The starting design was a 116-residue nanobody (VHH), modelled against a baseplate wedge subunit from an unclassified Ishigurovirus, with all three CDR loops and part of its framework resting on the target.

Target sequence: MDKVNASYIAKEILTKSNQEITKTVNTIYECITDGMIRNRKTSTTFTTNYVNDFINEISKCPESIQDSVYTSIFGKFEQNGFDIDFKKSSEDPDKKSVYTVTIPVKIIVELSKNELTNSDLV

Starting nanobody: QVQLQESGGGLVQAGGSLRLSCVASGRTFSQNPMVWFRQAPGKERKFVAAIGTRFTRYAESVKGRFTISRDNAKNTVHLQMNSLKPEDTAVYYCHSYDFDTDKYYWGKGTQVTVSS

Co-folded model of the target and the binder:
Amino acid sequence: MDKVNASYIAKEILTKSNQEITKTVNTIYECITDGMIRNRKTSTTFTTNYVNDFINEISKCPESIQDSVYTSIFGKFEQNGFDIDFKKSSEDPDKKSVYTVTIPVKIIVELSKNELTNSDLV
Amino acid sequence: QVQLQESGGGLVQAGGSLRLSCVASGRTFSQNPMVWFRQAPGKERKFVAAIGTRFTRYAESVKGRFTISRDNAKNTVHLQMNSLKPEDTAVYYCHSYDFDTDKYYWGKGTQVTVSS
């Protein structure tokens, strides 16, 4: 895009913001999934405080930008086959919103069937 | 319960190097990703680097200058900081998430001061 107009400026701002969101989301995703594997957890929880520790500069942005981070975390896990739930704490300002990440039982069952089938061939 | 203890901070001239260590006790260290954060005076705490068994990640401001590593036999994570700049001046915190209790743990921090 060669014209510097409102649309161009808005697009550049959104592109830079999305890049930072993506880097942050990927770091959180890797920390959580690596930990799940090493600790043999098929389900785990983490809070918005955990998320916010990785994105303190974004926390200075309008609330709509912050909600985009939380939505992107949800989408990242969903796109990679996890069940993910988000419970927002709106009744107590001191309580934190919580993500719950779970490996769907269907995936565990399918892999267990393949393991038993392969063992029978030995 | 996890306990984290940082060491290796100090005063160094710009362009110099420091090596931070974080020793973890309690639950099996090798099962948890470890993260370094830093907090400059009057500023919010910021991500520096993370290490798990399958990945490492760095903040853009430290890429190419800092290297995170771990020694699972000693339950220790290291942060090798090279080509230090005055803007690297901060308290550096080690951080871990305990997947058995779903709780976070922070060390008490170690001060790094880079003079010009």

All structures and changes in binding described here came from a computational model that assessed predicted interfaces; none was measured. Residues are numbered sequentially along each chain, not by an antibody scheme.

CDR1 and CDR2 lay along the target's helical stretch from N26 to N39. In CDR3, F99 reached between that helix and the strand carrying target T44 and T45, while binder Y97 and D102 hydrogen-bonded to the strand. Framework residues F37, F47 and W106 together covered target D53 and F54. Each step applied its edits to the current lead, the best design up to that point.

The first step made R54Y in CDR2, where the arginine formed a salt bridge and a backbone hydrogen bond with target D34, hydrogen-bonded to target T33 and leaned on target I37. The edit was computed to be favorable and was carried forward. Tyrosine kept the backbone bond and the I37 contact, but the other two interactions disappeared, as did a hydrogen bond from binder T53 to target D34. An aromatic ring may suit the nonpolar I37 well enough to outweigh those losses.

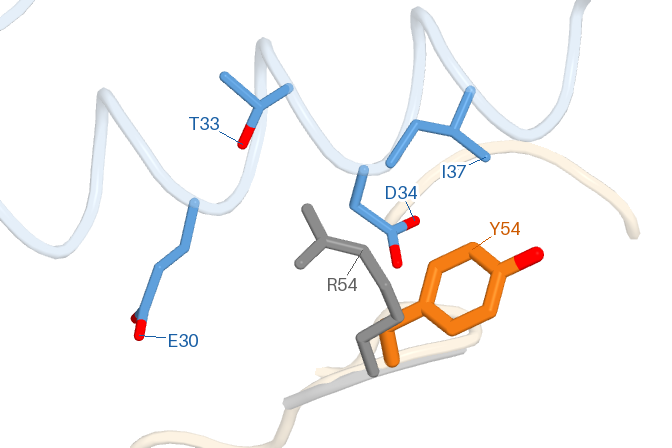
R54Y beside target E30, T33, D34 and I37, with the old side chain in gray, the new one in orange and target residues in blue. Each close-up shows one of several predicted models, with close polar atoms joined by dashes; the description keeps to bonds found in a majority of the models.

T53P and R57T were then tried together. Binder T53 made a backbone hydrogen bond to target D34, and binder R57 lay against target T27 while pairing with target E30. This step was computed to be strongly unfavorable. The variant could not be placed reliably on the target. Proline lacks a backbone NH and threonine cannot form a salt bridge, so either edit could have been responsible.

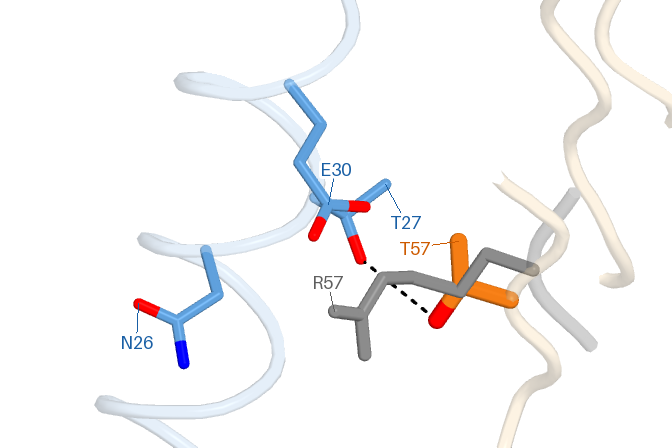
R57T with target N26, T27 and E30.

In CDR3, F99L replaced a ring that touched target I32, G35, N39 and T44, at a position whose backbone bonded to target K41. The computed effect was highly unfavorable. Leucine reached only target G35 and T44, and binder H95 lost contact with target Y50. The smaller side chain probably filled the space between helix and strand less well.

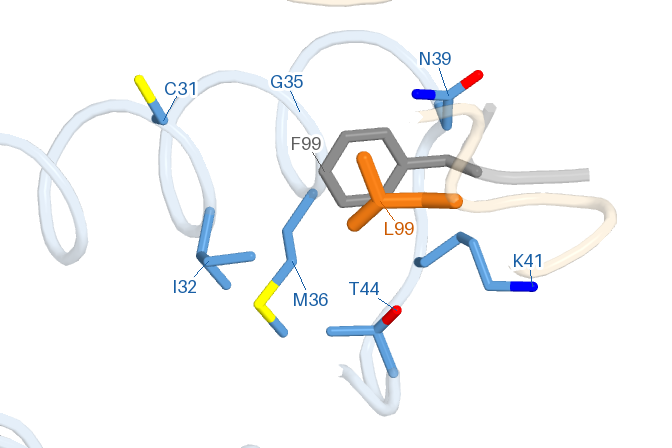
F99L among target C31, I32, G35, M36, N39, K41 and T44.

The next step combined T53Y with D102E. The threonine offered only its backbone bond to target D34, while the aspartate hydrogen-bonded to target T44 and T45. Computed to be favorable, the pair joined R54Y in the current lead. Binder Y53 kept the backbone bond and added packing against target R38. Binder E102 retained both hydrogen bonds, packed against target T45 and also bonded to its backbone. A ring lying along an arginine and an acid with longer reach were both plausible gains, though their shares could not be separated.

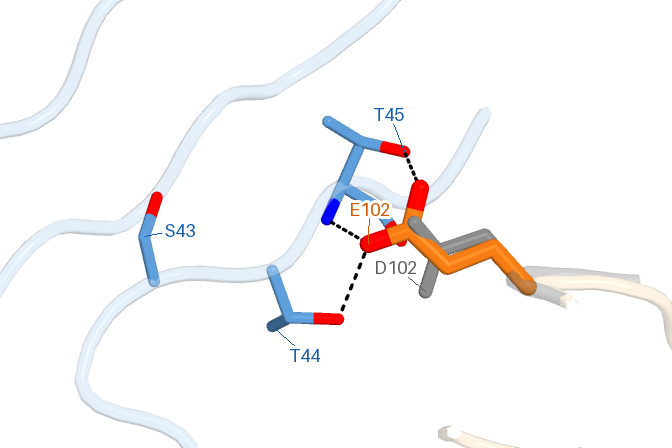
D102E alongside target S43, T44 and T45.

F55E and E102F exchanged ring for acid and acid for ring. Binder F55 had covered target E30, C31 and D34, and binder E102 had held target T44 and T45. The exchange was computed to be very unfavorable, and no dependable binding geometry emerged. Glutamate would likely be repelled by the two target acids, while a phenylalanine side chain could not hydrogen-bond to the strand.

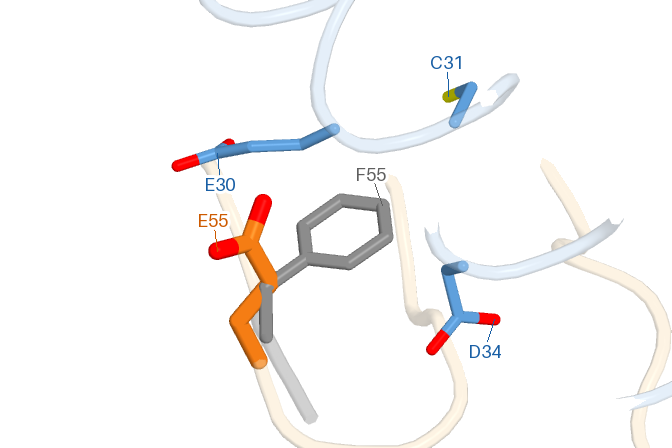
F55E near target E30, C31 and D34, with the variant laid onto the earlier design's pose.

Y53S was paired with R57P, replacing the ring on target R38 and the arginine that bonded to target T27 and E30. The computed result was strongly unfavorable. Serine kept the backbone bond to target D34 and added hydrogen bonds to D34 and R38, but proline only grazed T27 and E30, and binder Y54 lost its backbone bond. The new polar contacts apparently could not make up for the missing ring, the lost salt bridge or a backbone constrained by proline.

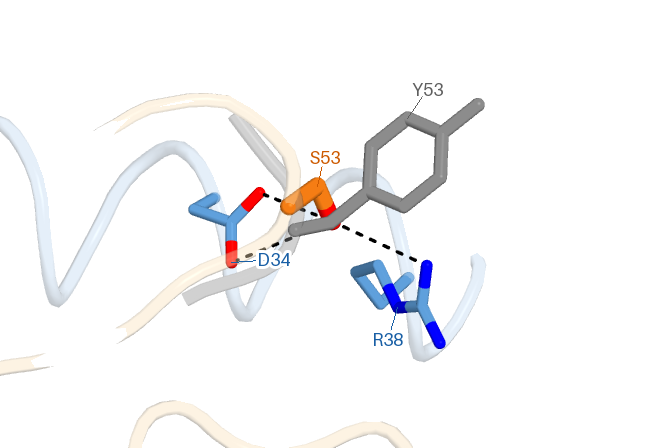
Y53S with target D34 and R38.

Another step made T28A and Y53K. Binder T28, in CDR1, had no persistent contact, whereas binder Y53 engaged target D34 and R38. Together they were computed to be unfavorable. Alanine stayed clear of the target, and lysine preserved the tyrosine's contacts but brought a positive charge near R38. Elsewhere, binder S30 and R57 gained contacts, while binder K46 came close to target K60. Repulsion between like charges was a likely cost, although an effect of T28A on the loop could not be excluded.

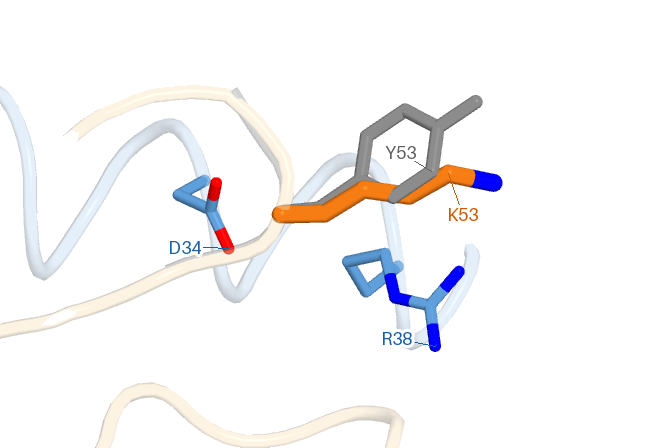
Y53K next to target D34 and R38.

N32Y and Y53S altered an asparagine hydrogen-bonded to target N39 and, again, the ring on target R38. This combination was computed to be unfavorable. Binder Y32 scarcely reached N39, while binder S53 bonded to target D34 and still touched R38. Binder S30 and Y104 gained hydrogen bonds, but binder E102 lost its bond to target T44. The small amide may fit beside N39 better than a bulky ring, though the serine could also have contributed.

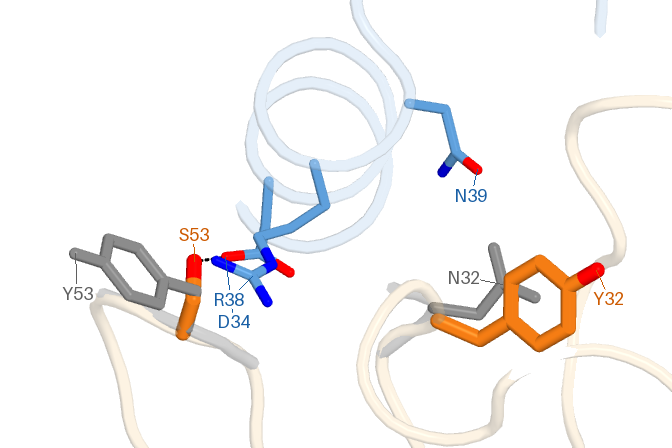
Y53S and N32Y with target D34, R38 and N39.

Two CDR1 neighbors changed in S30T and Q31V. The serine brushed target R38, and the glutamine lay against that arginine while making a backbone bond to target N39. The step was computed to be roughly neutral, and the current lead was retained. Threonine remained peripheral; valine kept both of the glutamine's contacts and added packing on N39. A bond made through the backbone probably left some freedom in the choice of side chain.

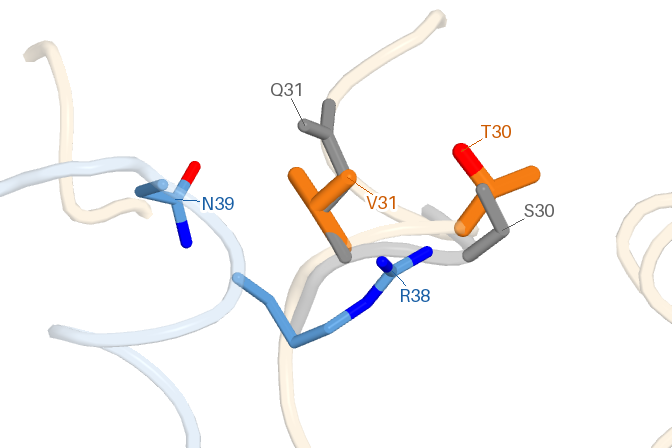
Q31V and S30T beside target R38 and N39.

G52S came with F99I. The glycine made only glancing contact with target D34, and the phenylalanine sat among target I32, G35, N39 and T44. An unfavorable change was computed. Serine pressed against D34, and isoleucine traded N39 for target M36 and added a backbone bond to T44. Binder Y97 and Y104 gained contacts, but binder P33 came away from target D34 and G35, and binder Y54 lost its backbone bond. Either added bulk in CDR2 or the loss of the flat ring may have disturbed the fit along the helix.

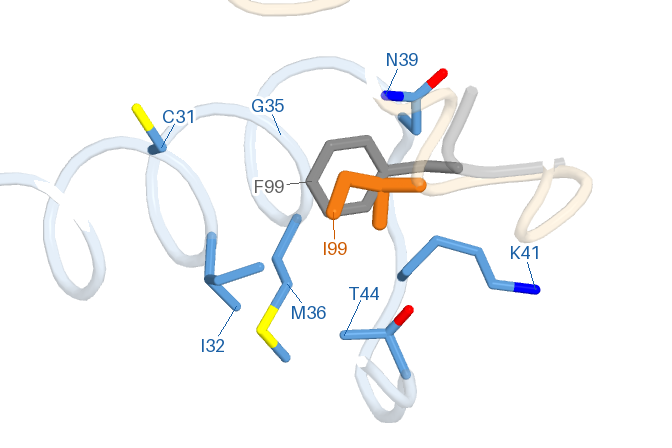
F99I surrounded by target C31, I32, G35, M36, N39, K41 and T44.

Y53F and F55D followed, at the CDR2 residues packed respectively against target R38 and against target E30, C31 and D34. They were computed to be highly unfavorable. No trustworthy complex was predicted. Placing a carboxylate beside two target acids seemed a likelier cause than removing the tyrosine hydroxyl, but neither edit was tested alone.

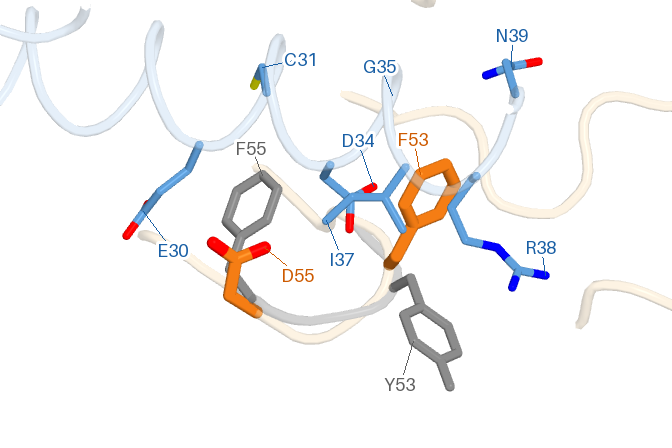
Y53F and F55D, laid onto the earlier design's pose, with target E30, C31, D34, G35, I37, R38 and N39.

F55L, made alone, put an uncharged aliphatic side chain in place of the ring covering target E30, C31 and D34. It was computed to be strongly unfavorable. Leucine touched the same residues, so the contacts did not explain the difference. The result suggested that nonpolar character was insufficient here and that the broad, flat shape of phenylalanine mattered.

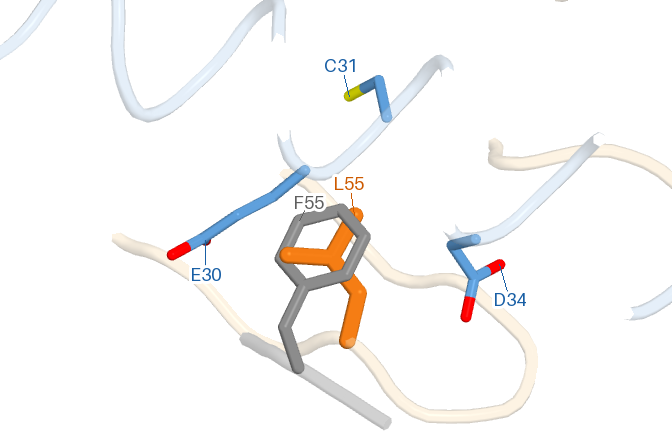
F55L against target E30, C31 and D34.

Y97Q changed a CDR3 tyrosine that hydrogen-bonded to the backbone of target T45 and rested on target Y50. The computed outcome was essentially unchanged, and the edit was not adopted. Glutamine merely skimmed target I32, T45 and Y50. Binder Y54 and R57 gained packing on target E30, while binder P33 left target G35. Either the tyrosine contributed less than its contacts implied, or the adjustments in CDR2 compensated.

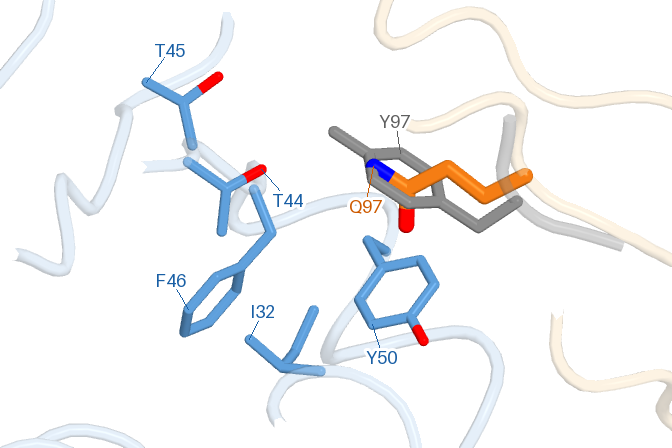
Y97Q near target I32, T44, T45, F46 and Y50.

The reversion Y54R was combined with Y97P. In the current lead, binder Y54 contacted target T33, D34 and I37, and binder Y97 spanned target T45 and Y50. The two edits were computed to be very unfavorable. Arginine kept the backbone bond to D34 and the packing on I37 without recovering its original salt bridge, and proline made no lasting contact. Binder Q31 and P33 also lost packing on the helix. The reversion probably surrendered the earlier gain, and because glutamine had been tolerated at position 97, any cost from proline more likely involved backbone distortion than the missing ring.

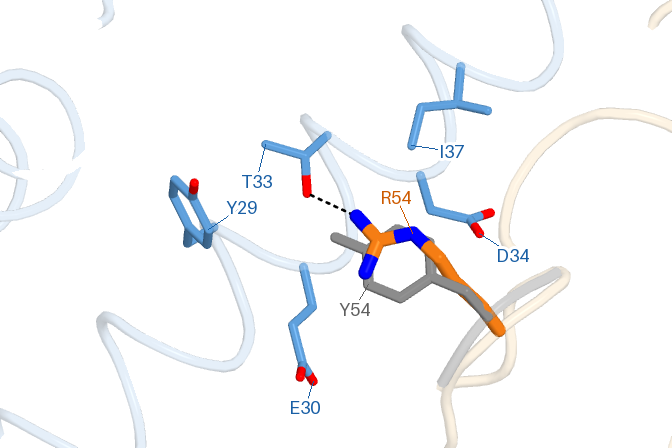
Y54R with target Y29, E30, T33, D34 and I37.

P33K and R57L replaced a proline lying on target C31, D34 and G35 and the arginine engaged with target T27 and E30. A large unfavorable effect was computed, with no reliable placement of the nanobody. Lysine may have been too long for a site so close to the helix, and leucine could supply neither the arginine's hydrogen bond nor its charge.

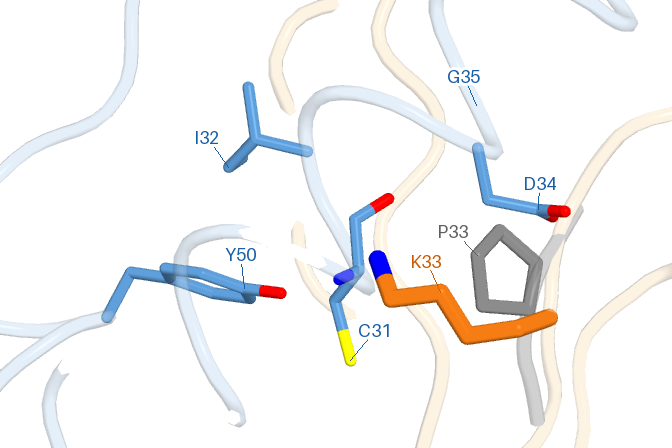
P33K near target C31, I32, D34, G35 and Y50, with the variant superimposed on the earlier design's pose.

F55L was next made together with D100E. Binder F55 covered target E30, C31 and D34, and binder D100 formed a salt bridge with target K41. The variant was computed to be strongly unfavorable. Leucine kept the packing partners and added a backbone bond to D34, and binder Y104 bonded to the backbone of target T47, but the longer acid no longer held K41. Since F55L alone had carried a large penalty, the cost of losing that salt bridge remained unclear.

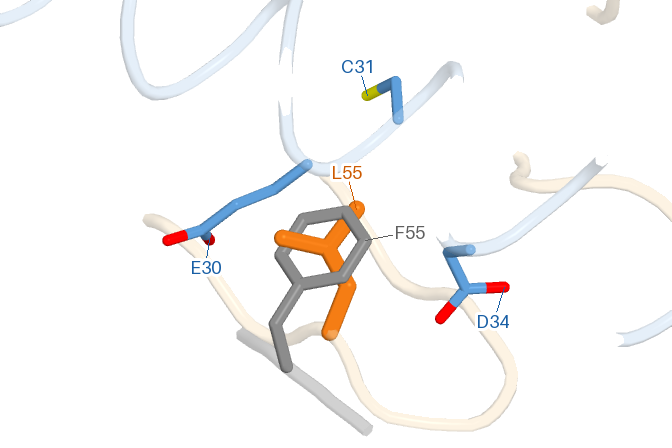
F55L beside target E30, C31 and D34.

Q31N and M34V both fell in CDR1. The glutamine packed against target R38 and made a backbone bond to target N39, while the methionine had no stable contact with the target. This pair was computed to be favorable and entered the current lead. Asparagine preserved both contacts and added a hydrogen bond to R38; valine stayed off the interface. Binder F99 gained contact with target M36, and binder P33 lost target D34 and G35. The shorter amide may have been better placed to meet the arginine, but valine could also have helped by repositioning the loop.

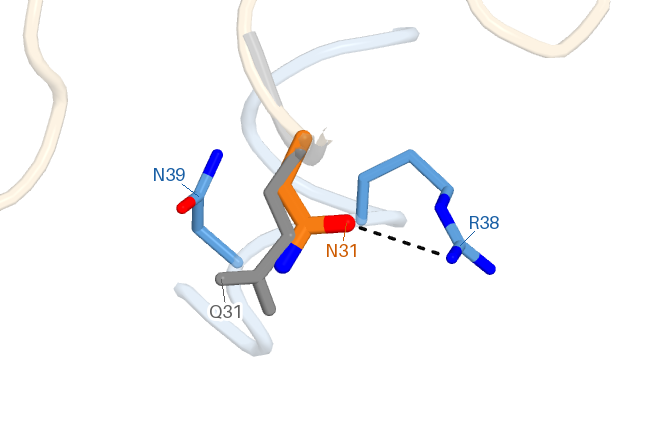
Q31N with target R38 and N39.

The best design overall carried Q31N, M34V, T53Y, R54Y and D102E. Its binding was computed to be far more favorable than that of the starting nanobody, and its interface was predicted with confidence.

Final nanobody: QVQLQESGGGLVQAGGSLRLSCVASGRTFSNNPVVWFRQAPGKERKFVAAIGYYFTRYAESVKGRFTISRDNAKNTVHLQMNSLKPEDTAVYYCHSYDFDTEKYYWGKGTQVTVSS

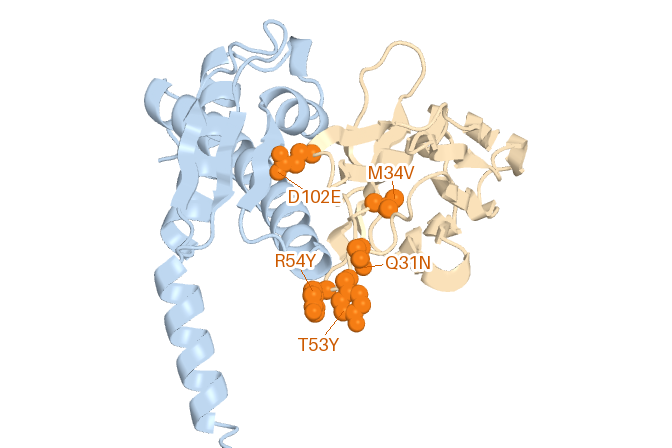
The whole final complex, with the target in pale blue, the binder in pale orange and the side chains that differ from the start as orange spheres.

Against this target, the predictions favored aromatic side chains along the helix, flanked by polar contacts. The clearest requirements were phenylalanine at binder position 55, over target E30, C31 and D34, and at position 99, between helix and strand; leucine alone at either site was heavily penalized. Tyrosine was preferred to arginine at binder position 54, beside target I37. With less certainty, because the edits came in pairs, the predictions also favored binder Y53 and N31 against target R38, binder E102 reaching target T44 and T45, and keeping binder R57 paired with target E30. The framework aromatics over target D53 and F54 remained in contact but were never varied.

Binder positions 30, 31 and 97 tolerated some substitution. The features to avoid, as inferred from unfavorable pairs, were an acid at binder position 55, lysine at 33 or 53, a bulky ring at 32 or 102, and proline at 53, 57 or 97. Touching the same target residues did not guarantee the same predicted binding, so side-chain shape deserved as much attention as the contacts themselves.